Side-chain swaps in a minibinder against biphenyl 2,3-dioxygenase subunit beta

The target is the beta subunit of bacterial biphenyl 2,3-dioxygenase.

Target sequence: MISPELEREVVTFLLREAELLDEGRYQEWLALLTEDVRYIVPVQVTGEVETEQEVSMNHLDEDRASLELRIRRLETPYAWAERPRSRTRHFLSNIRVYPGERADEVLVRSNLLLVRSRGDDSQAEWISGERQDLLRRVNGEWRLARRVVVLDHSVVPVRSLSMLL

Starting binder: MKRFEELSEEEKEEVRNKIKNGIQEILDRLGYGEKATIKAEFDGDQIATFIYIKDGRRPVMYFFDDPDEEYIKQNLSLLEEFLAKR

Folding the sequences together gives this model.
């Protein structure tokens, strides 16, 4: 049984995380992760998979070091300084909080709608799915320990995997 | 300077091969060359790369979203640093 106060804390954490990502405050976002964080986007396989290697290729499974590499790439300036970076907008809804297996953890399910646009492009892309999060309280503060994002699309464009979901 | 969508098909292939060759050189330097496979695919405005190393660990995924030679070199350097810690 989750108290209303705990639920509010969890919702506040998720909304702060989304704000950091959308504002490009990536070092602050990294500080919201545990040292043992796992970030997983499972493959929705619906057709011809020729090898185990190809199944693994469609499965995003990242640890903290790998997420830090992503951030270093995002912080790398383009050689042409006038080229705009993509902008993202994370919309979170249907947030449900459950007790974890440990007293210092909670499980969270939420719906994600993520919109990405470039400043010089009249079209935006979107992707939707369900986040299945494990949050852990570390030194009195919530941190993300695991995120599994189950995408709604039957065929996942590889460019969708380049976004922080 | 050109964006990926401004490249000819021949220019795109040249960039893809440059990236694949750069990654292969990294893998060779780190001792993975014979047990690694690289897949590099265009996905609109970027090249997604997937590196499979036969060491019991999961593949590495990395994106190159600017065809500029210096940008590619910088990103290859970041990727090498990461793979060296593997």
């Amino acid at each position: 049984m989750i108290s209303p106060e705990l639920e509010r804390e969890v919702v506040t954490f998720l909304l702060r995380e989304a704000e950091l990502l959308d504002e490009g405050r990536y070092q602050e976002w990294l500080a919201l992760l545990t040292e043992d964080v796992r970030y997983i986007v499972p493959v929705q396989v619906t057709g011809e998979v020729e090898t185990e290697q190809e199944v693994s290729m469609n499965h995003l499974d990242e640890d903290r070091a790998s997420l830090e590499l992503r951030i270093r790439r995002l912080e790398t300036p383009y050689a042409w300084a006038e080229r705009p970076r993509s902008r993202t907008r994370h919309f979170l809804s249907n947030i449900r909080v459950y007790p974890g297996e440990r007293a210092d953890e909670v499980l969270v399910r939420s719906n994600l709608l993520l919109v990405r646009s470039r400043g010089d492009d009249s079209q935006a892309e979107w992707i939707s799915g369900e986040r299945q999060d494990l949050l852990r309280r570390v030194n009195g503060e919530w941190r993300l320990a695991r995120r599994v994002v189950v995408l709604d699309h039957s065929v996942v464009p590889v460019r969708s995997l380049s976004m922080l979901l | 300077m050109k964006r990926f969508e401004e490249l000819s098909e021949e220019e795109k292939e040249e960039v893809r091969n440059k990236i694949k060759n750069g990654i292969q050189e990294i893998l060779d330097r780190l001792g993975y060359g014979e047990k690694a496979t690289i897949k590099a695919e265009f996905d609109g405005d970027q090249i997604a790369t997937f590196i499979y190393i036969k060491d019991g660990r999961r593949p590495v995924m990395y994106f190159f979203d600017d065809p500029d030679e210096e940008y590619i070199k910088q990103n290859l350097s970041l990727l090498e640093e990461f793979l060296a810690k593997r």

All structures here are computed, and every statement about binding comes from a prediction rather than a measurement.

The first variant combines Phe63→Trp and Leu78→Ile. Phe63, on the binder's third strand, rests against target Arg73, Val158, Leu161 and Ser162, while Leu78, on its second helix, meets target Arg72. Predicted affinity is higher, and both swaps are carried forward. Ile78 keeps the same partner. Trp63 lies against target Arg70, Arg73, Leu74 and Ser162, and its backbone hydrogen-bonds to Arg73. The larger ring probably covers this target helix better, though the two swaps' effects are not separated.

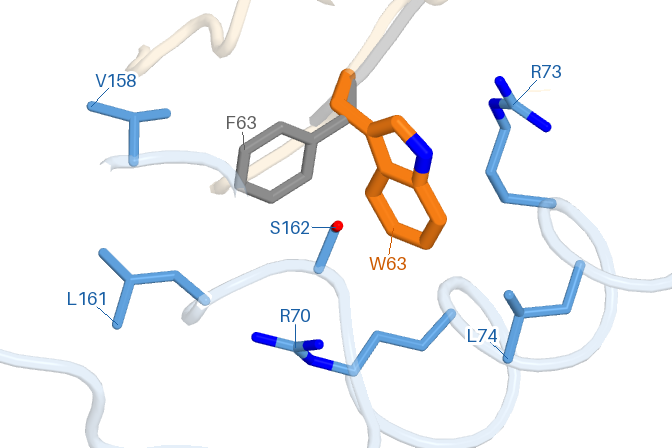
Phe63→Trp, with the old side chain gray, the new one orange, and target Arg70, Arg73, Leu74, Val158, Leu161 and Ser162 blue. Here and below, any dashes link polar atoms that lie close in one sampled model; some don't hold up in repeat predictions, and the text doesn't count them.

Asp45→Trp replaces a loop residue salt-bridged to target Arg116 and Arg118, and Tyr62→Glu replaces a third-strand ring lying on target Leu69 and Arg73. Against the best design so far, predicted affinity is much lower. Trp45 touches Arg118 but forms neither bridge, and Glu62 pairs with Arg73 but leaves Leu69. One new charge pair apparently cannot repay these losses.

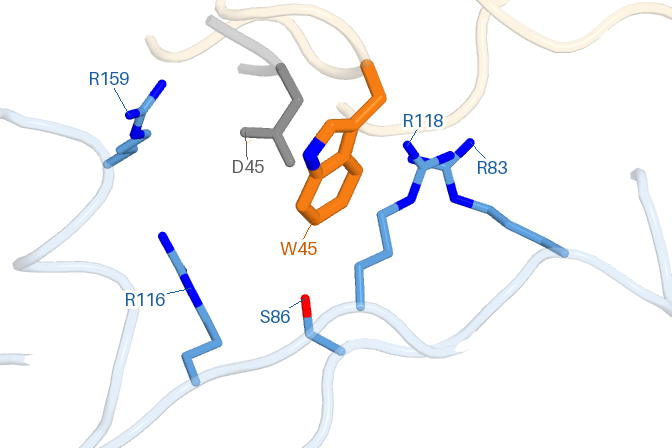
Asp45→Trp near target Arg116, Arg118 and Arg159.

Ile78→Phe and Phe82→Leu both alter the second helix, where Ile78 touches target Arg72 and Phe82 covers target Ala65, Ser66 and Leu69. The pair is predicted to impair binding greatly. Phe78 adds contact with target Arg73, but Leu82 misses Ala65 and binder Tyr62 loses Leu69. Moving the bulk along the helix may spoil the fit around Leu69.

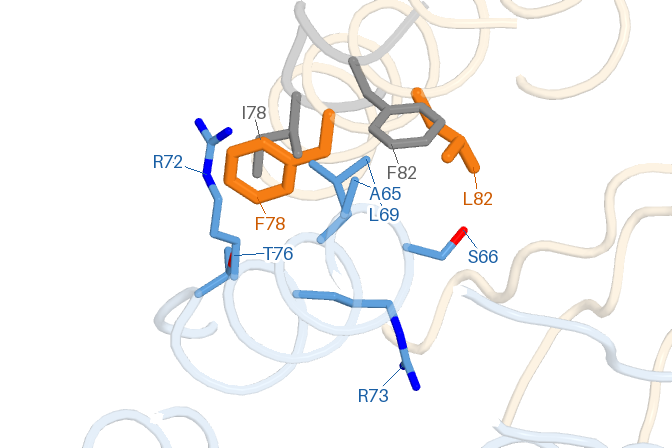
Ile78→Phe and Phe82→Leu facing target Ala65, Ser66, Leu69, Arg72 and Arg73.

Lys39→Glu reverses a first-strand charge that pairs with target Glu50 and hydrogen-bonds to the backbone of target Glu48. With it comes Tyr62→His, over target Leu69 and Arg73. Predicted affinity is lower. His62 keeps both partners, whereas Glu39 has no lasting contact. The lost salt bridge or the smaller, more polar ring could be responsible.

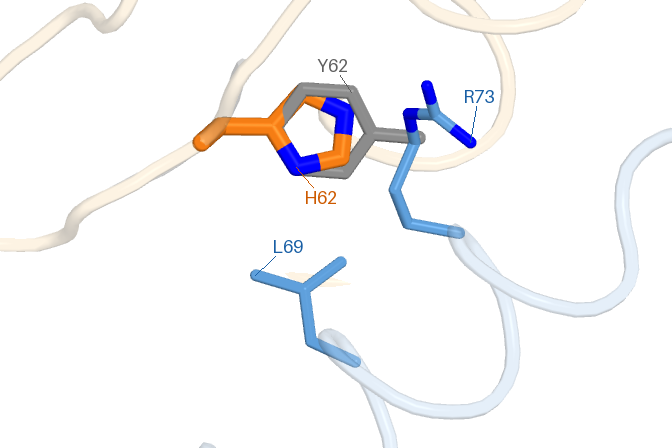
Tyr62→His beside target Leu69 and Arg73.

Pro59→Leu changes a loop residue resting on target Met57, and Asn75→Arg changes a helix residue that only grazes target Arg73 and Thr76. Predicted affinity is far lower. The binder cannot be placed reliably on the target, so there are no new contacts to explain the result.

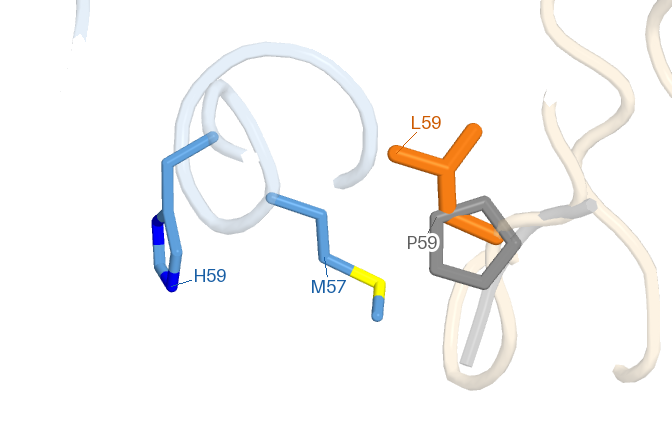
Pro59→Leu near target Met57 and His59, with the variant overlaid on the earlier design's pose.

Tyr62→Ala is paired with Gln74→Phe. The tyrosine sits on target Leu69 and Arg73, and the glutamine, in the second helix, on target Thr76. These swaps are predicted to impair binding severely. Phe74 reaches target Thr76 and Pro77, but Ala62 hardly meets Arg73, and binder Trp63 loses its packing against target Arg73 and Leu74. This suggests that Tyr62 also helps seat its neighbor.

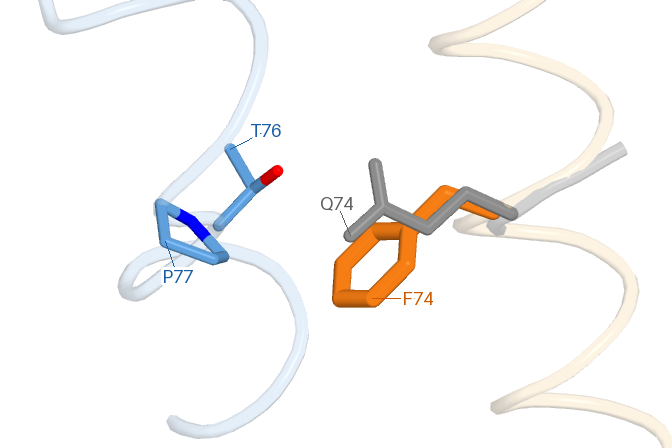
Gln74→Phe next to target Thr76 and Pro77.

Another variant joins Tyr62→Thr, over target Leu69 and Arg73, with Asp65→Arg. From its loop, Asp65 forms a salt bridge to Arg73 and hydrogen bonds to target Tyr78 and Arg83, the latter through its own backbone. Predicted affinity is much lower. Thr62 hydrogen-bonds to Arg73 but gives up Leu69. Arg65 keeps Tyr78, loses the bridge and approaches target Arg116, so repulsion probably compounds the lost packing.

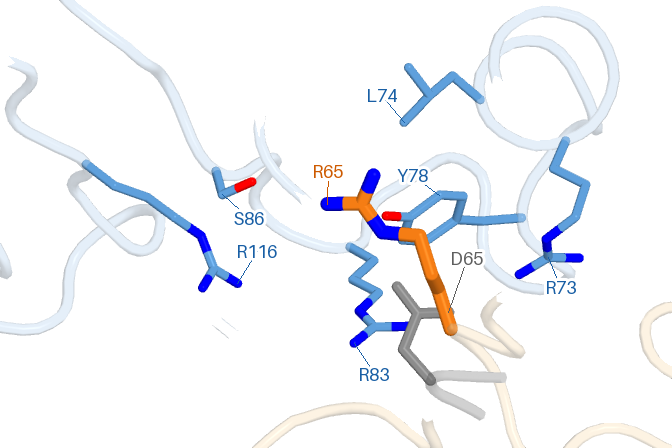
Asp65→Arg among target Arg73, Tyr78, Arg83 and Arg116.

On the first strand, Lys39→Glu is combined with Asp43→Val. Lys39 engages target Glu48 and Glu50, while Asp43 touches target Pro157, hydrogen-bonds to the backbone of target Val158 and Arg159, and pairs with the Arg159 charge. The variant has lower predicted affinity. Glu39 finds no steady partner and Val43 merely leans on Arg159. Losing polar anchors at either site could account for this.

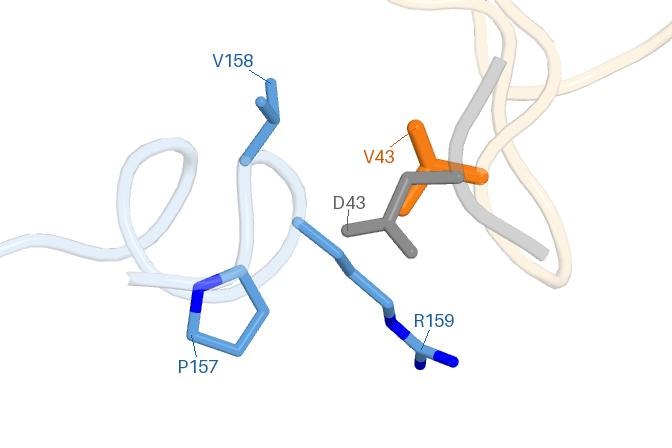
Asp43→Val beside target Pro157, Val158 and Arg159.

Phe64→Leu alters a third-strand residue that just brushes target Arg73, and Phe82→Tyr adds a hydroxyl to the ring on target Ala65, Ser66 and Leu69. Predicted affinity is about the same, and neither swap is kept. Tyr82 retains all three partners and Leu64 has no stable contact. Keeping an aromatic ring at 82 seems enough to preserve the fit.

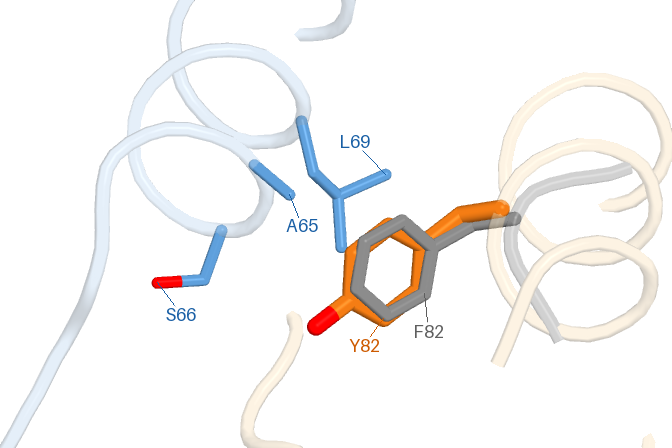
Phe82→Tyr against target Ala65, Ser66 and Leu69.

Arg3→Glu reverses a loop charge that pairs with target Asp120 but sits near target Arg118. Alongside it, Tyr52→Trp enlarges a second-strand ring on target Glu54 and Met57. Predicted affinity is essentially unchanged, so the best design so far stands. Glu3 bridges to target Arg83 and Arg118, while Trp52 only skims target Ser56. A gain and a loss may cancel, or both positions may matter little.

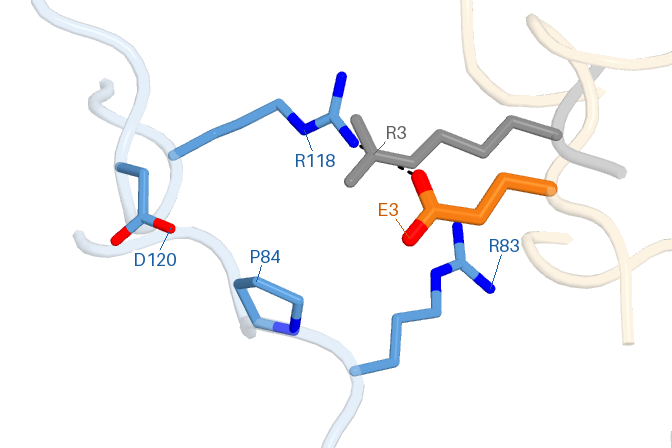
Arg3→Glu near target Arg83, Arg118 and Asp120.

Asn75→Gln lengthens a side chain that scarcely reaches target Arg73 and Thr76, and Phe82→Val shortens the one covering target Ala65, Ser66 and Leu69. Together they are predicted to impair binding. The binder shifts, with Gln75 touching both its target neighbors and hydrogen-bonding to the Arg73 backbone. Val82 retains only Leu69, and that lost coverage likely outweighs the new bond.

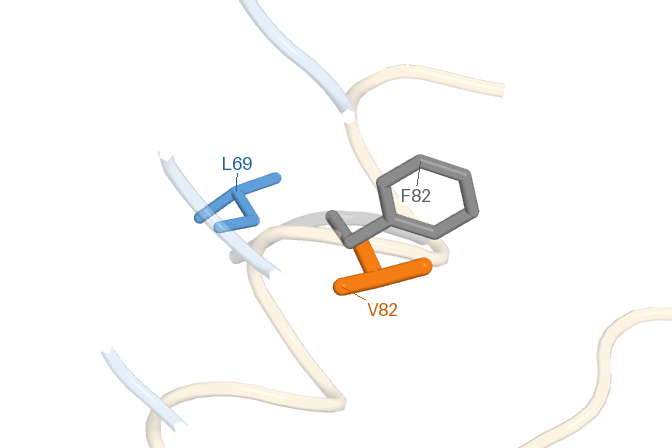
Phe82→Val at target Leu69, with the old binder overlaid on the new pose.

Tyr52→Ser removes the ring on target Glu54 and Met57. Its companion, Arg58→Val, replaces a loop residue that touches target Asp61, pairs with target Asp63 and lies against the like-charged target Arg38. There is little change in predicted affinity, and the swaps are not retained. Ser52 has no consistent contact and Val58 touches only Asp63, suggesting that the old contacts add little on balance.

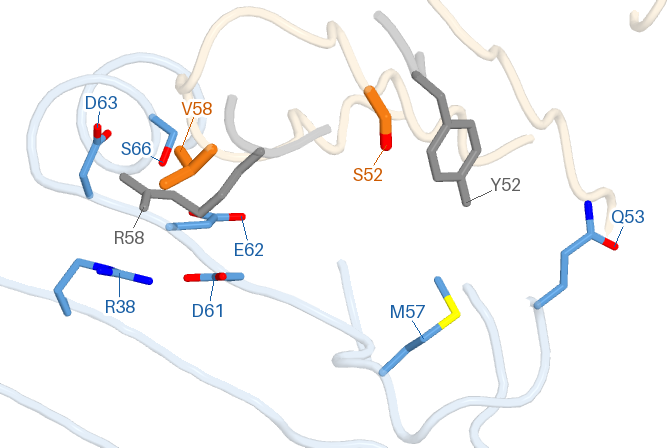
Arg58→Val and Tyr52→Ser with target Arg38, Met57, Asp61 and Asp63.

Trp63→Phe restores the starting residue where tryptophan meets target Arg70, Arg73, Leu74 and Ser162, while Phe82→Ile replaces the ring on target Ala65, Ser66 and Leu69. Predicted affinity is far lower. No trustworthy arrangement of the complex emerges, so contacts cannot explain this, though shrinking two packing residues at once is a plausible cause.

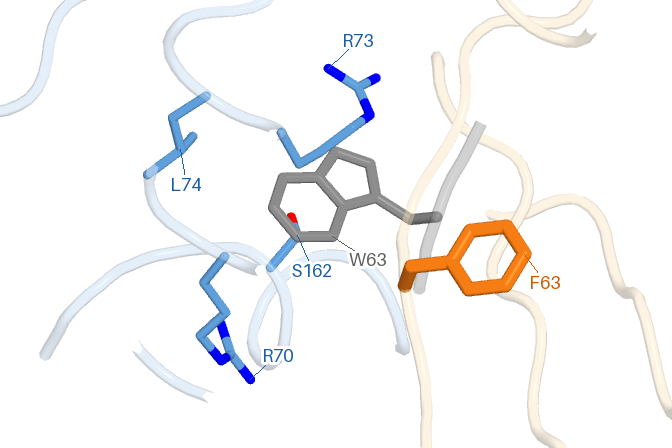
Trp63→Phe with target Arg70, Arg73, Leu74 and Ser162, the variant superimposed on the earlier design's pose.

Glu41→Arg and Phe64→Gln change two strand residues with only glancing contacts, Glu41 with target Thr46, Gly47, Glu48 and Val158, and Phe64 with target Arg73. The combination is predicted to impair binding. Arg41 grazes Val158 and Gln64 has no steady partner, which explains little. The effect may be indirect, since binder Trp63 loses packing against target Arg73 and Leu74.

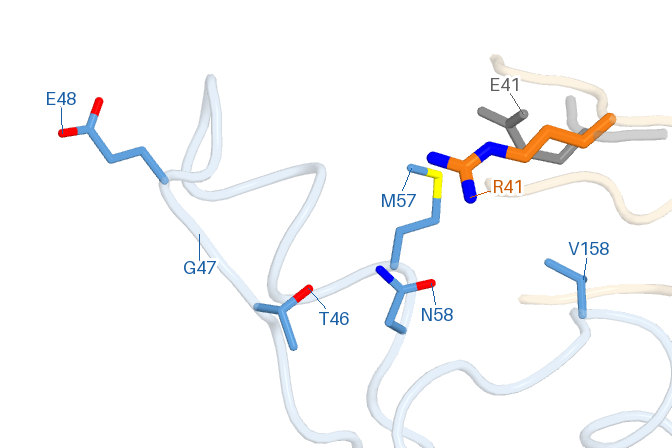
Glu41→Arg near target Thr46, Gly47, Glu48 and Val158.

Trp63→Gln puts an amide in place of the ring on target Arg70, Arg73, Leu74 and Ser162, and Leu79→Phe enlarges a helix residue at the edge of target Leu69. Much lower predicted affinity results. Phe79 remains peripheral. Gln63 hydrogen-bonds to Arg73 and Ser162 but leaves Arg70 and Leu74, so polar bonds appear to be a poor substitute for broad packing here.

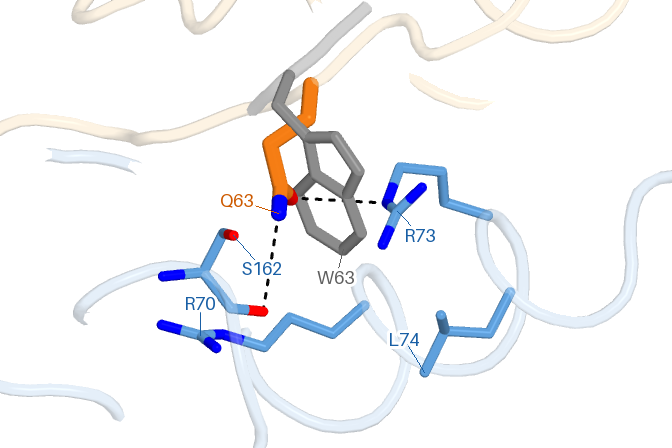
Trp63→Gln among target Arg70, Arg73, Leu74 and Ser162.

Lys39→Glu, at the contact with target Glu48 and Glu50, now accompanies Trp63→Phe, at the contact with target Arg70, Arg73, Leu74 and Ser162. The pair is predicted to impair binding greatly. Glu39 again disengages, and Phe63 trades Arg70 and Leu74 for target Val158 and Leu161. The other Glu39 variants lose less, which points toward the missing tryptophan without isolating it.

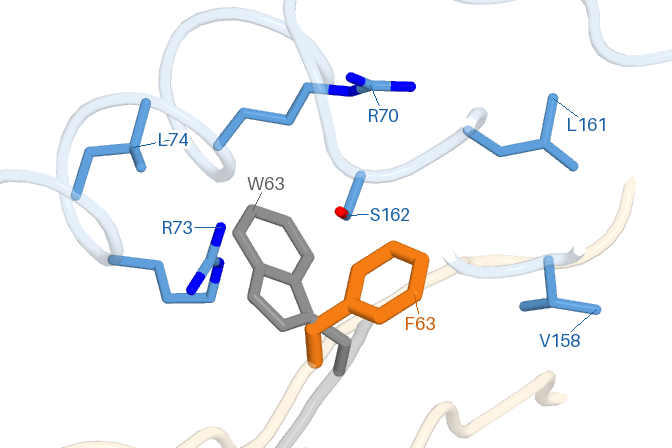
Trp63→Phe with target Arg70, Arg73, Leu74, Val158, Leu161 and Ser162.

Trp63→Thr takes the ring away from target Arg70, Arg73, Leu74 and Ser162, while Asp65→Trp replaces the partner of target Arg73, Tyr78 and Arg83. Predicted affinity is far lower. Thr63 holds only Arg73, and Trp65 lies on Arg73, Leu74 and Tyr78 without the aspartate's polar bonds. A nearby ring apparently replaces neither the original ring nor the charge.

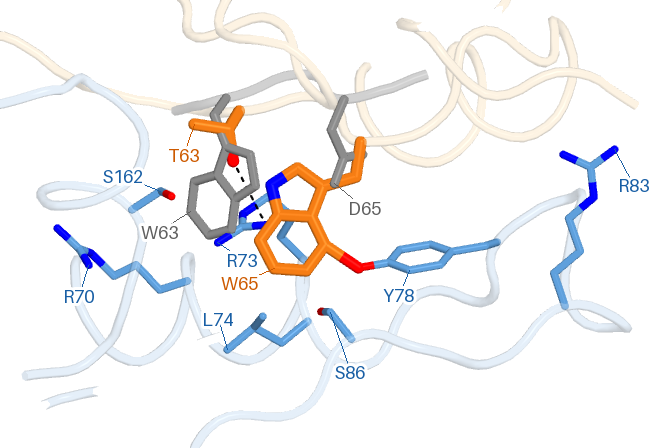
Asp65→Trp and Trp63→Thr around target Arg70, Arg73, Leu74, Tyr78 and Arg83.

Arg58→Pro changes the loop residue touching target Arg38, Asp61 and Asp63, and Met61→His changes a third-strand residue resting on target Leu60, Leu161 and Ser162. The swaps are predicted to improve binding, and both are kept. Pro58 touches only Asp61, while His61 retains both leucines and gains a hydrogen bond to target Arg70. That bond, or a stiffer loop, may explain the gain. Relief of repulsion from Arg38 seems insufficient alone, since the Val58 variant shows no gain.

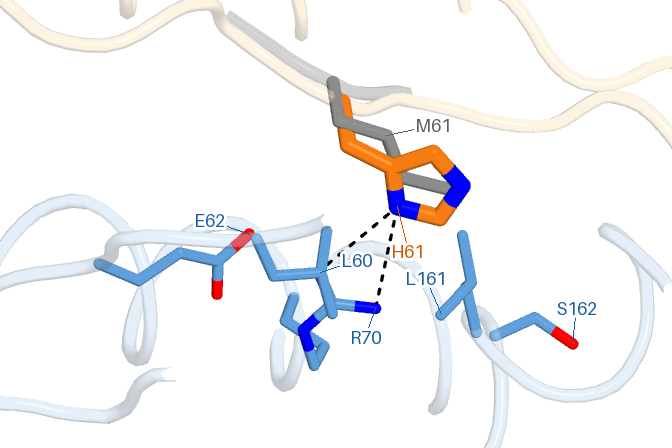
Met61→His beside target Leu60, Arg70, Leu161 and Ser162.

The best design overall carries Arg58→Pro, Met61→His, Phe63→Trp and Leu78→Ile. Its predicted affinity is much higher than the starting binder's, and its interface is modelled with confidence.

Final binder: MKRFEELSEEEKEEVRNKIKNGIQEILDRLGYGEKATIKAEFDGDQIATFIYIKDGRPPVHYWFDDPDEEYIKQNLSILEEFLAKR

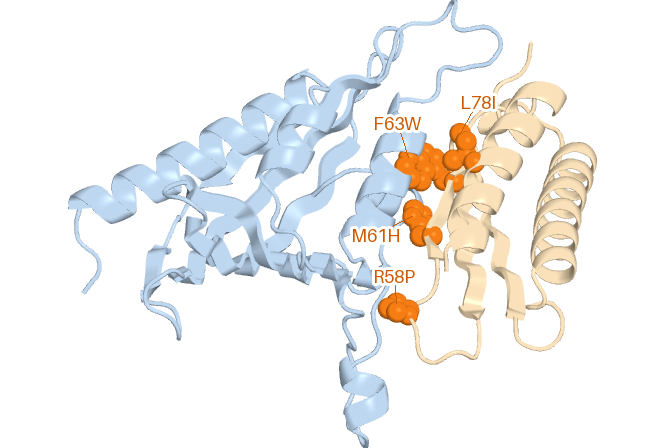
The final complex, with the target pale blue, the binder pale orange and side chains that differ from the start as orange spheres.

The predictions favor a binder that lays aromatic rings along the target helix from Ala65 to Leu74: tryptophan at binder position 63, tyrosine at 62, and phenylalanine or tyrosine at 82. Around these they favor acidic side chains facing the target's arginines, with binder Asp43 on Arg159, Asp45 on Arg116 and Arg118, and Asp65 on Arg73. Binder Lys39 suits the acidic patch at target Glu50, and His61 with Pro58 is favored as a pair. Binder positions 3 and 52 appear tolerant.

Because every variant carries two swaps, these preferences are inferences. The predictions argue against shrinking the three rings, replacing those aspartates with hydrophobic or positive residues, and reversing the charge at 39, even when the variant gains a new contact in exchange.